Reading a nanobody interface on a RelE/ParE family toxin

A tryptophan on a strand stands out in an otherwise helical site, which also offers tyrosines, aliphatic side chains and several acidic residues. The site belongs to our target, a type II toxin-antitoxin system RelE/ParE family toxin from Flavobacterium, and the binder is a 118-residue nanobody. All structures and binding effects here are computed estimates that still await experimental confirmation.

Target sequence: MEVIWTEKAEKTYSKNYEYLVENWSLTIAEKFDEEVLKTIDIISKNPHLGLYNRDFDFSSILVVKQITLFYTVVGGKILLLLFHDNRQKEVKDLF

Starting nanobody: QVQLQESGGGLVQAGGSLRLSCAASGSISSINLMGWYRQAPGKEREFVAAIGRRGGAAYADSVKGRFTISRDNAKNTVYLQMNSLKPEDTAVYYCAVKQMLKTRFNYWGQGTQVTVSS

Folding the sequences together gives this model.
Amino acid sequence: MEVIWTEKAEKTYSKNYEYLVENWSLTIAEKFDEEVLKTIDIISKNPHLGLYNRDFDFSSILVVKQITLFYTVVGGKILLLLFHDNRQKEVKDLF
Amino acid sequence: QVQLQESGGGLVQAGGSLRLSCAASGSISSINLMGWYRQAPGKEREFVAAIGRRGGAAYADSVKGRFTISRDNAKNTVYLQMNSLKPEDTAVYYCAVKQMLKTRFNYWGQGTQVTVSS
């Protein structure tokens, strides 16, 4: 299934990625990228694996312990909505 | 495709300063990090500094407190302000770009020589 990035998804991904670069390490930031790629691959093959919220018509899936990806399925495509920081706390809880 | 054009290298006395610039063009909307690596003769290329679109920056321990990386998003240009230069900083400095969701820096400049004399 085709995956489309919204502007908000790109901005929130970048915010989380750069937080890891600045406050942790390039190695940890690259591990986050690996988990993002794996998560996108999983939902592209199985879009219904995420936790569906019918009140708001979106699905969510953990990328890492601290970061949840929100997405929706529209017109046979996956629309990435945002990468949410679950705790807004120190990164050491991510792994 | 991303093209990188470096400038600002040269010869400087120990304790002096230099400012490197690197302008990116092409497929710039996907750029995650812009940064600098360096390579001295007979040594492996080593990380110097990198900065993201939102200003998140990382530095090698050997340059912390002496070098400052900055980025002008309107010009798609990264700068490396190098202060308190030492002969050990002598190297070819390479601009590098990492695109979103690449596991490593995937575009490289041709390099600019920095020579620090004692």
């Amino acid at each position: 299934m085709e995956v489309i990035w919204t502007e908000k998804a790109e901005k929130t991904y970048s915010k989380n990625y750069e937080y890891l670069v600045e406050n942790w390490s390039l190695t940890i930031a690259e591990k986050f990228d690996e988990e993002v790629l794996k998560t996108i691959d999983i939902i592209s093959k199985n879009p219904h694996l995420g936790l569906y919220n019918r009140d708001f018509d979106f699905s969510s899936i953990l990328v890492v312990k601290q970061i949840t990806l929100f997405y929706t399925v529209v017109g046979g495509k996956i629309l990435l909505l945002l990468f949410h920081d679950n705790r807004q706390k120190e990164v050491k809880d991510l792994f | 495709q991303v093209q990188l054009q470096e400038s600002g290298g040269g010869l400087v006395q120990a304790g002096g300063s230099l400012r490197l610039s690197c302008a990116a063009s092409g497929s710039i909307s996907s750029i995650n990090l812009m940064g600098w690596y360096r390579q001295a003769p007979g040594k492996e290329r080593e990380f110097v500094a990198a900065i993201g679109r939102r200003g998140g920056a990382a530095y090698a321990d050997s340059v912390k407190g002496r070098f400052t990386i900055s980025r002008d998003n309107a010009k798609n240009t990264v700068y490396l302000q190098m202060n308190s230069l030492k002969p050990e900083d002598t190297a070819v400095y390479y601009c590098a770009v990492k695109q979103m969701l690449k596991t490593r820096f995937n575009y490289w400049g041709q390099g600019t020589q920095v020579t620090v004399s004692s």

Numbering runs sequentially along each chain, without an antibody scheme. The binder starts with CDR1 against the target's Tyr13, Tyr17 and Val21, and the CDR2 backbone hydrogen-bonded to its Glu18. CDR3 reaches the target's Trp5, Tyr13, Glu30, Asp33, Val36 and Leu37, while framework Phe47 rests on its Leu26. Every edit is made in the binder, and each variant is compared with the reference, the best design up to that point.

1. For the N32I variant, predicted binding to the target stays about the same. The binder's Asn32, in CDR1, hydrogen-bonds to the target's Tyr13 and lies against Tyr17. Isoleucine cannot make that bond, but touches the target's Tyr13, Ser14 and Tyr17, while the binder's Gly56 loses its backbone bond to Glu18. Added packing may roughly offset the polar losses. The reference stays.

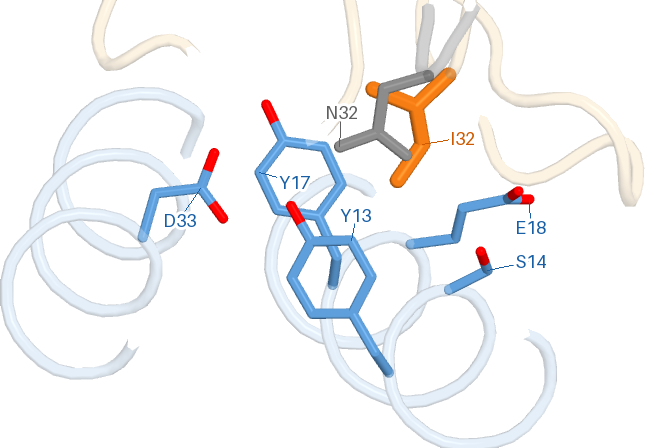
N32I beside target Tyr13, Ser14, Tyr17 and Glu18, with the old side chain gray, the new one orange and the target's residues blue. Only one of the repeated predictions is pictured each time, with dashes for its possible hydrogen bonds; the text follows the consensus of the predictions, so the two can differ.

2. The bottom line on M100P, in CDR3, is poorer predicted binding. The binder's Met100 lies against the target's Trp5 and Tyr13, where a flexible, nonpolar side chain suits the aromatic rings. Proline is shorter and restricts the backbone, but the variant cannot be placed reliably on the target, so the cause is uncertain. Met100 stays.

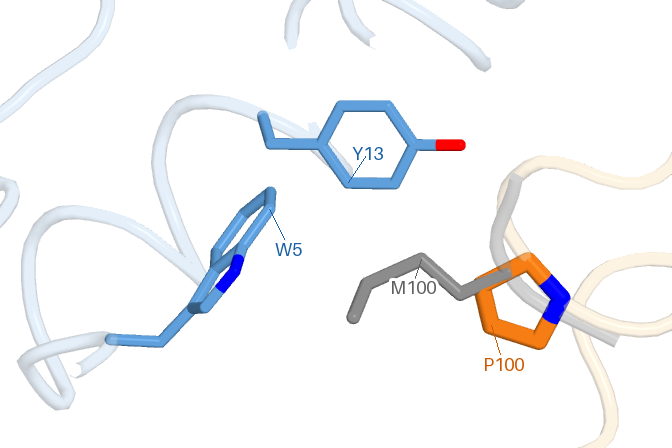
M100P with target Trp5 and Tyr13.

3. Binding affinity following L101I, also in CDR3, is computed to be lower. The binder's Leu101 nestles among the target's Trp5, Tyr13, Val36 and Leu37, and the variant has no dependable bound structure. Isoleucine is similar in size and hydrophobicity but branches closer to the backbone, which suggests that this patch is sensitive to shape. Leu101 is kept.

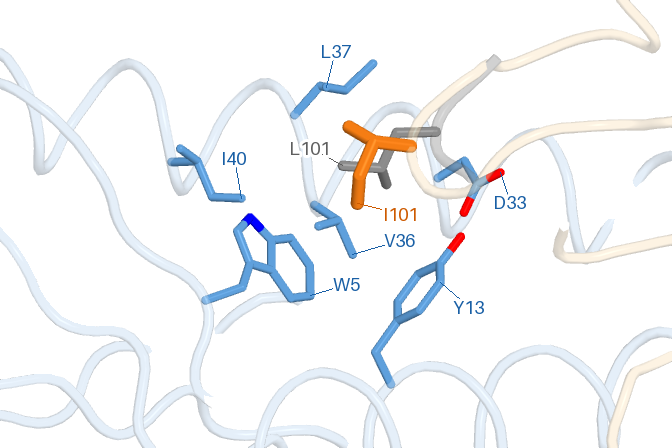
L101I among target Trp5, Tyr13, Val36 and Leu37.

4. If T103V is made in CDR3, binding is predicted to be better. The binder's Thr103 only grazes the target's Glu30 and Glu34, whereas valine settles against Glu30, Asp33 and Glu34. The edit swaps a hydroxyl for a methyl at nearly constant shape. Acidic side chains have nonpolar carbons too, and valine plausibly fits against these. This variant becomes the reference.

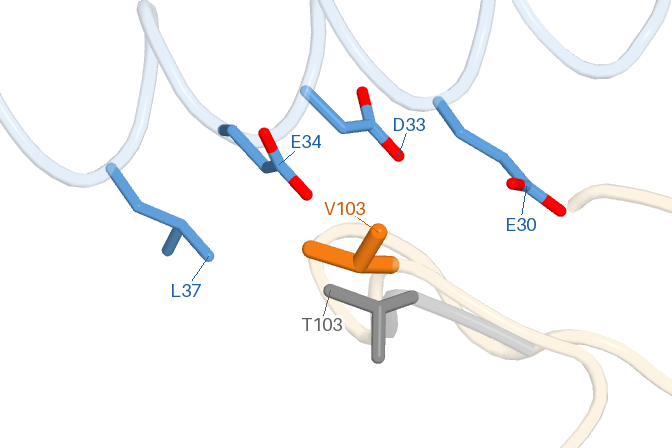
T103V beside target Glu30, Asp33 and Glu34.

5. Comparing the CDR3 pair K98R and V103A with the reference, the computed outcome is strongly negative for binding. The binder's Lys98 lies against the target's Tyr17 and forms a salt bridge with Asp33, which Val103 also touches. Arginine keeps the charge in a bulkier group, and alanine offers less surface. No trustworthy bound structure emerges, and this variant cannot separate the two effects. Both edits are dropped.

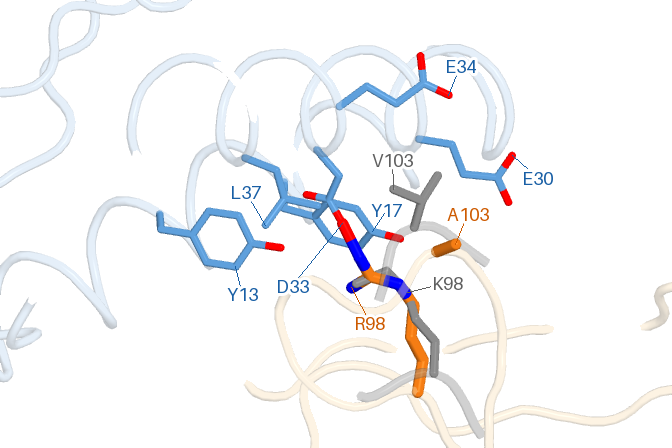
K98R and V103A near target Tyr17, Glu30, Asp33 and Glu34.

6. In the presence of L33F, in CDR1, modelled binding appears greatly diminished. The binder's Leu33 fits against the target's Tyr17 and Val21, a natural setting for a hydrophobic side chain. A rigid phenyl ring may be too large there, though the variant's placement is too uncertain to show a clash. Leu33 remains.

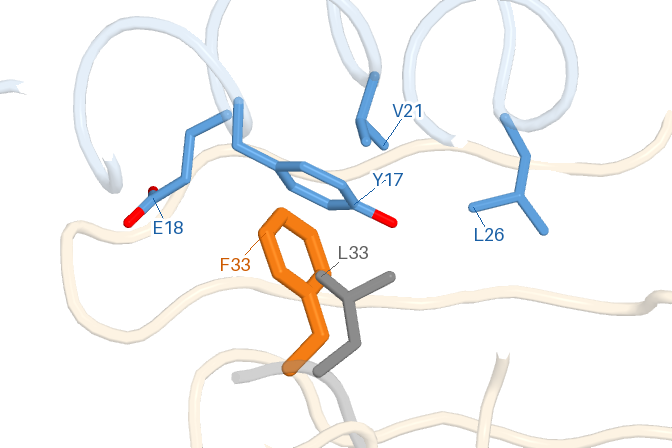
L33F near target Tyr17 and Val21.

7. For the N32Q variant, binding is predicted to improve. Glutamine keeps asparagine's hydrogen bond to the target's Tyr13 and its contact with Tyr17, and also packs against Tyr13. Its extra methylene seems to allow bonding and packing together. The binder's Met100 loses touch with the target's Trp5, yet the design comes out ahead and becomes the reference.

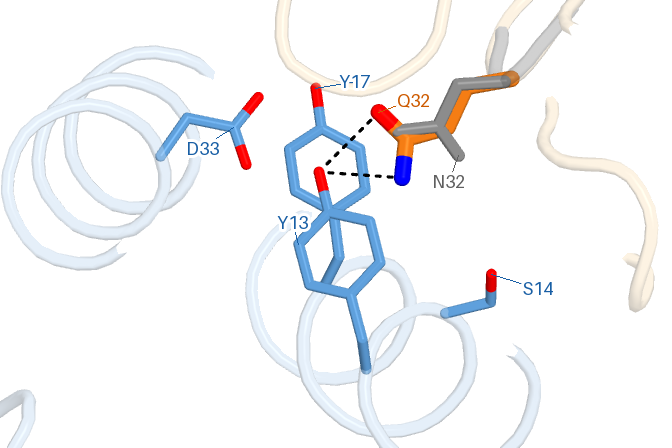
N32Q beside target Tyr13, Ser14 and Tyr17.

8. The bottom line on R53Y with G55P, both in CDR2, is weaker predicted binding. In the reference, the binder's Arg53, Gly55 and Gly56 bond through their backbones to the target's Glu18. All these bonds disappear, leaving Tyr53 brushing the target's Glu18 and Pro55 brushing Glu22. Proline has no backbone NH to offer a carboxylate, which makes it a suspect, but the edits are not tested apart. Neither is kept.

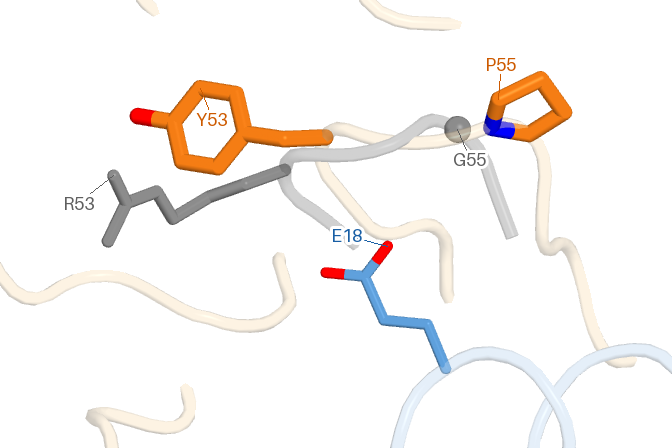
R53Y and G55P near target Glu18.

9. Binding affinity following G52R, in CDR2, is computed to be much lower. The binder's Gly52 makes only slight contact with the target's Glu18, and arginine might seem a good partner for that acid. However, the variant yields no reliable complex. One reading is that a large side chain leaves the loop no room to approach. Gly52 stays.

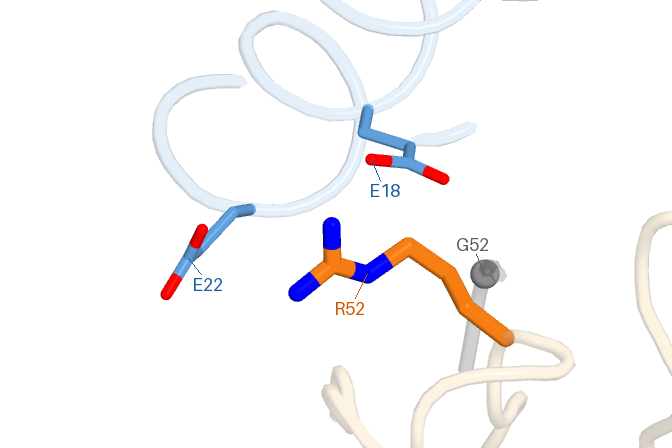
G52R near target Glu18 and Glu22.

10. If Q32I is made, binding is expected to be poorer. Isoleucine again touches the target's Tyr13, Ser14 and Tyr17, and the binder's Met100 regains Trp5, but glutamine's hydrogen bond to Tyr13 is gone. This agrees with variant 1: isoleucine roughly matches asparagine, while glutamine beats both, probably by combining their advantages. Gln32 is retained.

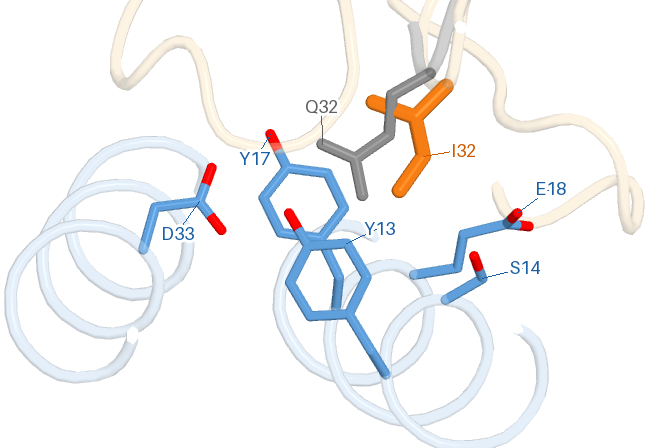
Q32I beside target Tyr13, Ser14 and Tyr17.

11. Comparing V103A alone with the reference, the computed outcome is sharply negative for binding. Valine covers the target's Glu30, Asp33 and Glu34, while alanine scarcely reaches Glu30. Renewed contact between the binder's Met100 and the target's Trp5 does not compensate. The lost packing probably explains the result. It could also account for variant 5, leaving the effect of K98R unknown. Val103 stays.

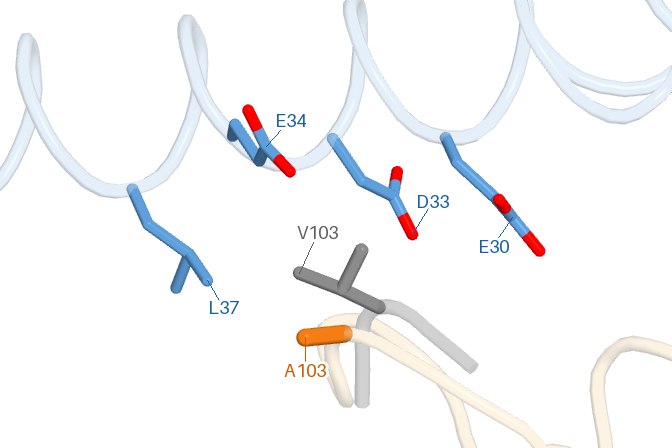
V103A beside target Glu30, Asp33 and Glu34.

12. In the presence of R53E in CDR2 and M100P in CDR3, modelled binding appears enhanced. The binder's Glu53 keeps the backbone bond to the target's Glu18 despite the charge reversal. Pro100 has only a glancing contact with the target's Tyr13, and the binder's Arg54 leaves Lys15. However, new backbone bonds join the binder's Leu101 to Tyr13 and its Val103 to Asp33. Proline may help shape CDR3 for these bonds, but M100P alone is unfavorable in the starting design, so neither edit can take the credit. Both enter the reference.

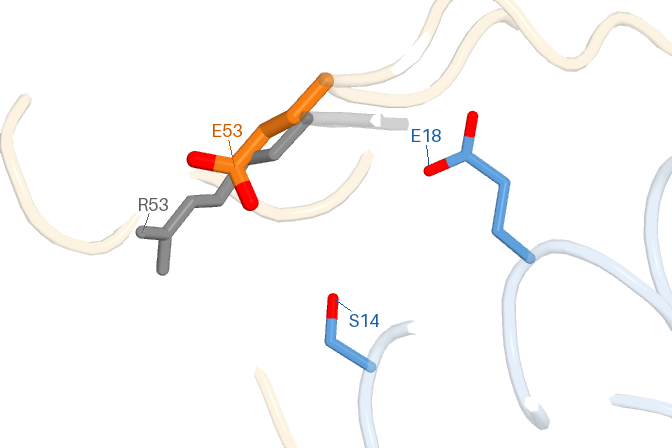
R53E near target Ser14 and Glu18.

13. For the V103P variant, predicted binding deteriorates badly. Valine packs against the target's Glu30, Asp33 and Glu34 and now bonds to Asp33 through its backbone. Proline, which lacks the amide hydrogen, keeps no stable contact. The binder's Arg104 also loses its salt bridge to Glu34 and its Phe105 leaves Leu26, although its Leu101 picks up Asp33. This stretch of CDR3 seems to shift as a whole. The edit is discarded.

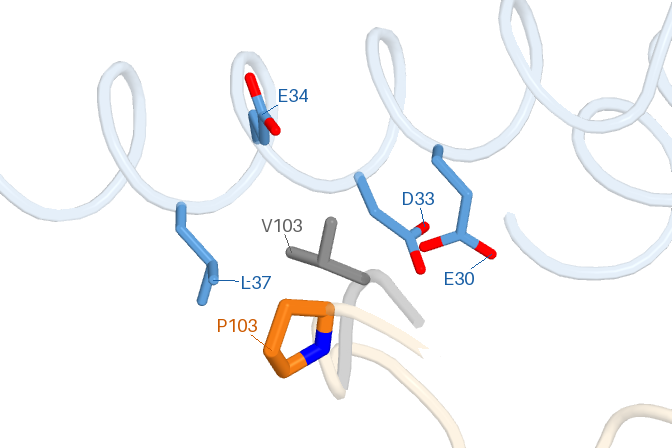
V103P near target Glu30, Asp33 and Glu34.

14. The bottom line on K98A is far poorer predicted binding. Alanine can neither form the salt bridge to the target's Asp33 nor reach along Tyr17 as lysine does, and the variant has no convincing bound arrangement. Lysine's charge, its length or both probably help anchor CDR3. Lys98 remains.

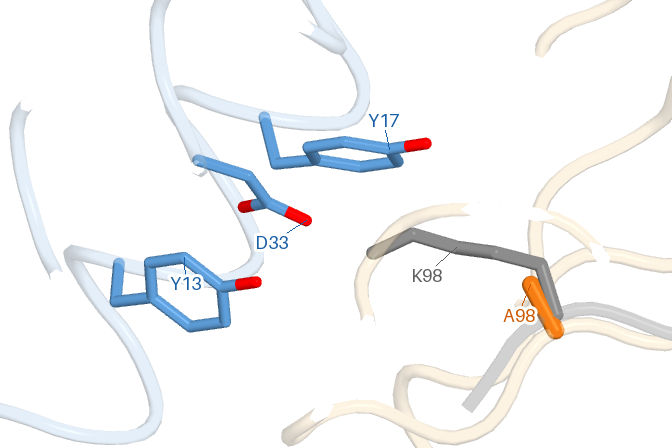
K98A laid onto the earlier design's pose, with target Tyr13, Tyr17 and Asp33.

15. Binding affinity following A58G in CDR2 and R104K in CDR3 is computed to be about unchanged. Glycine gives up most of alanine's contact with the target's Val21, and the binder's Glu53 loses its backbone bond to Glu18. Lysine trades arginine's salt bridge with the target's Glu34 for packing and a salt bridge with Glu30. Either acid may serve as a partner, though the paired edits could hide opposing effects. The reference stands.

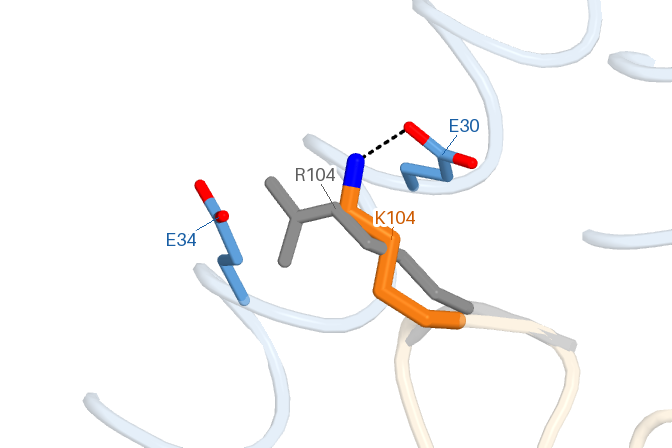
R104K with target Glu30 and Glu34.

16. If L101F is made, binding is expected to be much poorer. Phenylalanine still touches the target's Trp5, Tyr13 and Leu37, but loses Val36 and the backbone bond to Tyr13. The binder's Val103 comes away from Asp33 and its Arg104 from Glu34, while its Arg54 regains Lys15. The ring seems to sit badly enough to displace its neighbors. As with isoleucine, being hydrophobic is apparently not enough, and Leu101 stays.

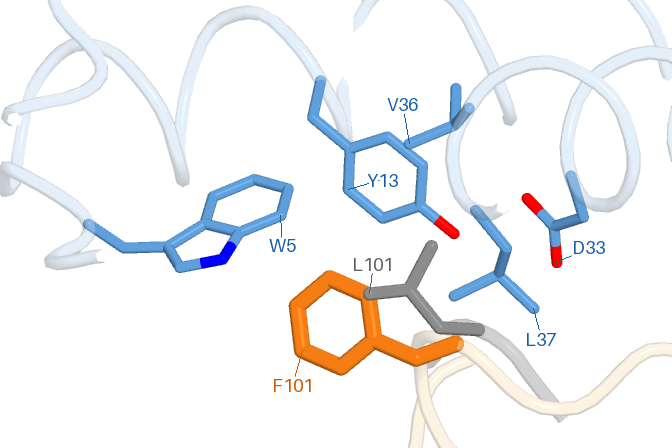
L101F among target Trp5, Tyr13, Val36 and Leu37.

17. Comparing G52F with the reference, the computed outcome is heavily negative for binding. Where glycine just skims the target's Glu18, phenylalanine contacts Tyr17, Glu18, Val21 and Glu22. In exchange, the binder's Leu33 loses Val21, and its Glu53 and Arg54 lose their backbone bonds to Glu18. The ring probably wedges the surfaces apart, consistent with the result for arginine. Gly52 is kept.

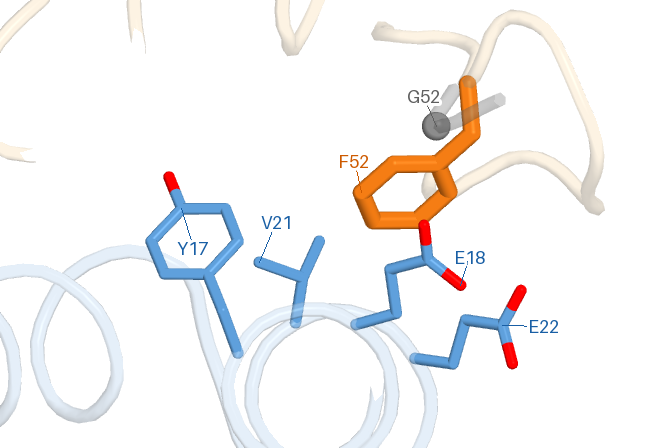
G52F near target Tyr17, Glu18, Val21 and Glu22.

The best design overall is variant 12, which carries N32Q, R53E, M100P and T103V. Its modelled interface is confident, and it is predicted to bind far better than the starting nanobody.

Final nanobody: QVQLQESGGGLVQAGGSLRLSCAASGSISSIQLMGWYRQAPGKEREFVAAIGERGGAAYADSVKGRFTISRDNAKNTVYLQMNSLKPEDTAVYYCAVKQPLKVRFNYWGQGTQVTVSS

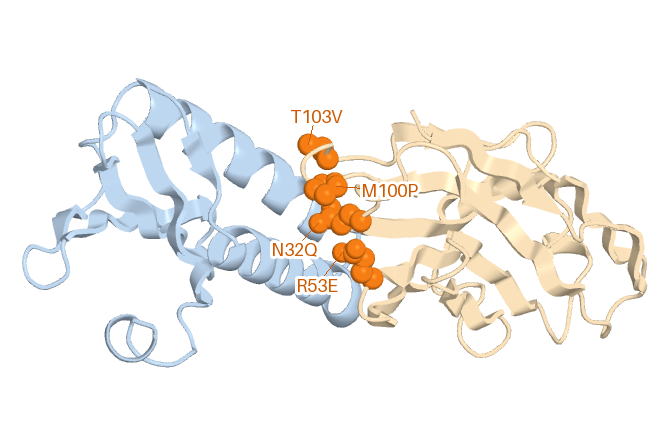
The whole final complex, with the target pale blue, the binder pale orange and the side chains that differ from the start as orange spheres.

On the target's nonpolar surface, the predictions favor a close fit over bulk. They prefer leucine at binder position 101, among Trp5, Tyr13, Val36 and Leu37, and leucine at 33, against Tyr17 and Val21. At binder position 32 they favor glutamine, which can hydrogen-bond to Tyr13 while packing against Tyr17.

Around the target's acidic residues, they favor lysine at binder position 98 for Asp33, and valine at 103, with its side chain against Glu30, Asp33 and Glu34 and its backbone free to bond. The better designs keep a positive charge at 104, though no neutral residue is tested there. The target's Glu18 is held largely by the backbone of binder residues 53 to 56, with glycine at 52 apparently leaving room. Glu53 and Pro100 are supported only as a pair.

The predictions argue against large side chains at binder position 52, phenylalanine at 33 or 101, isoleucine at 101, alanine at 98 or 103, and proline at 103. More broadly, they disfavor gaining side-chain contact at the cost of the backbone bonds that seat the loops on this target.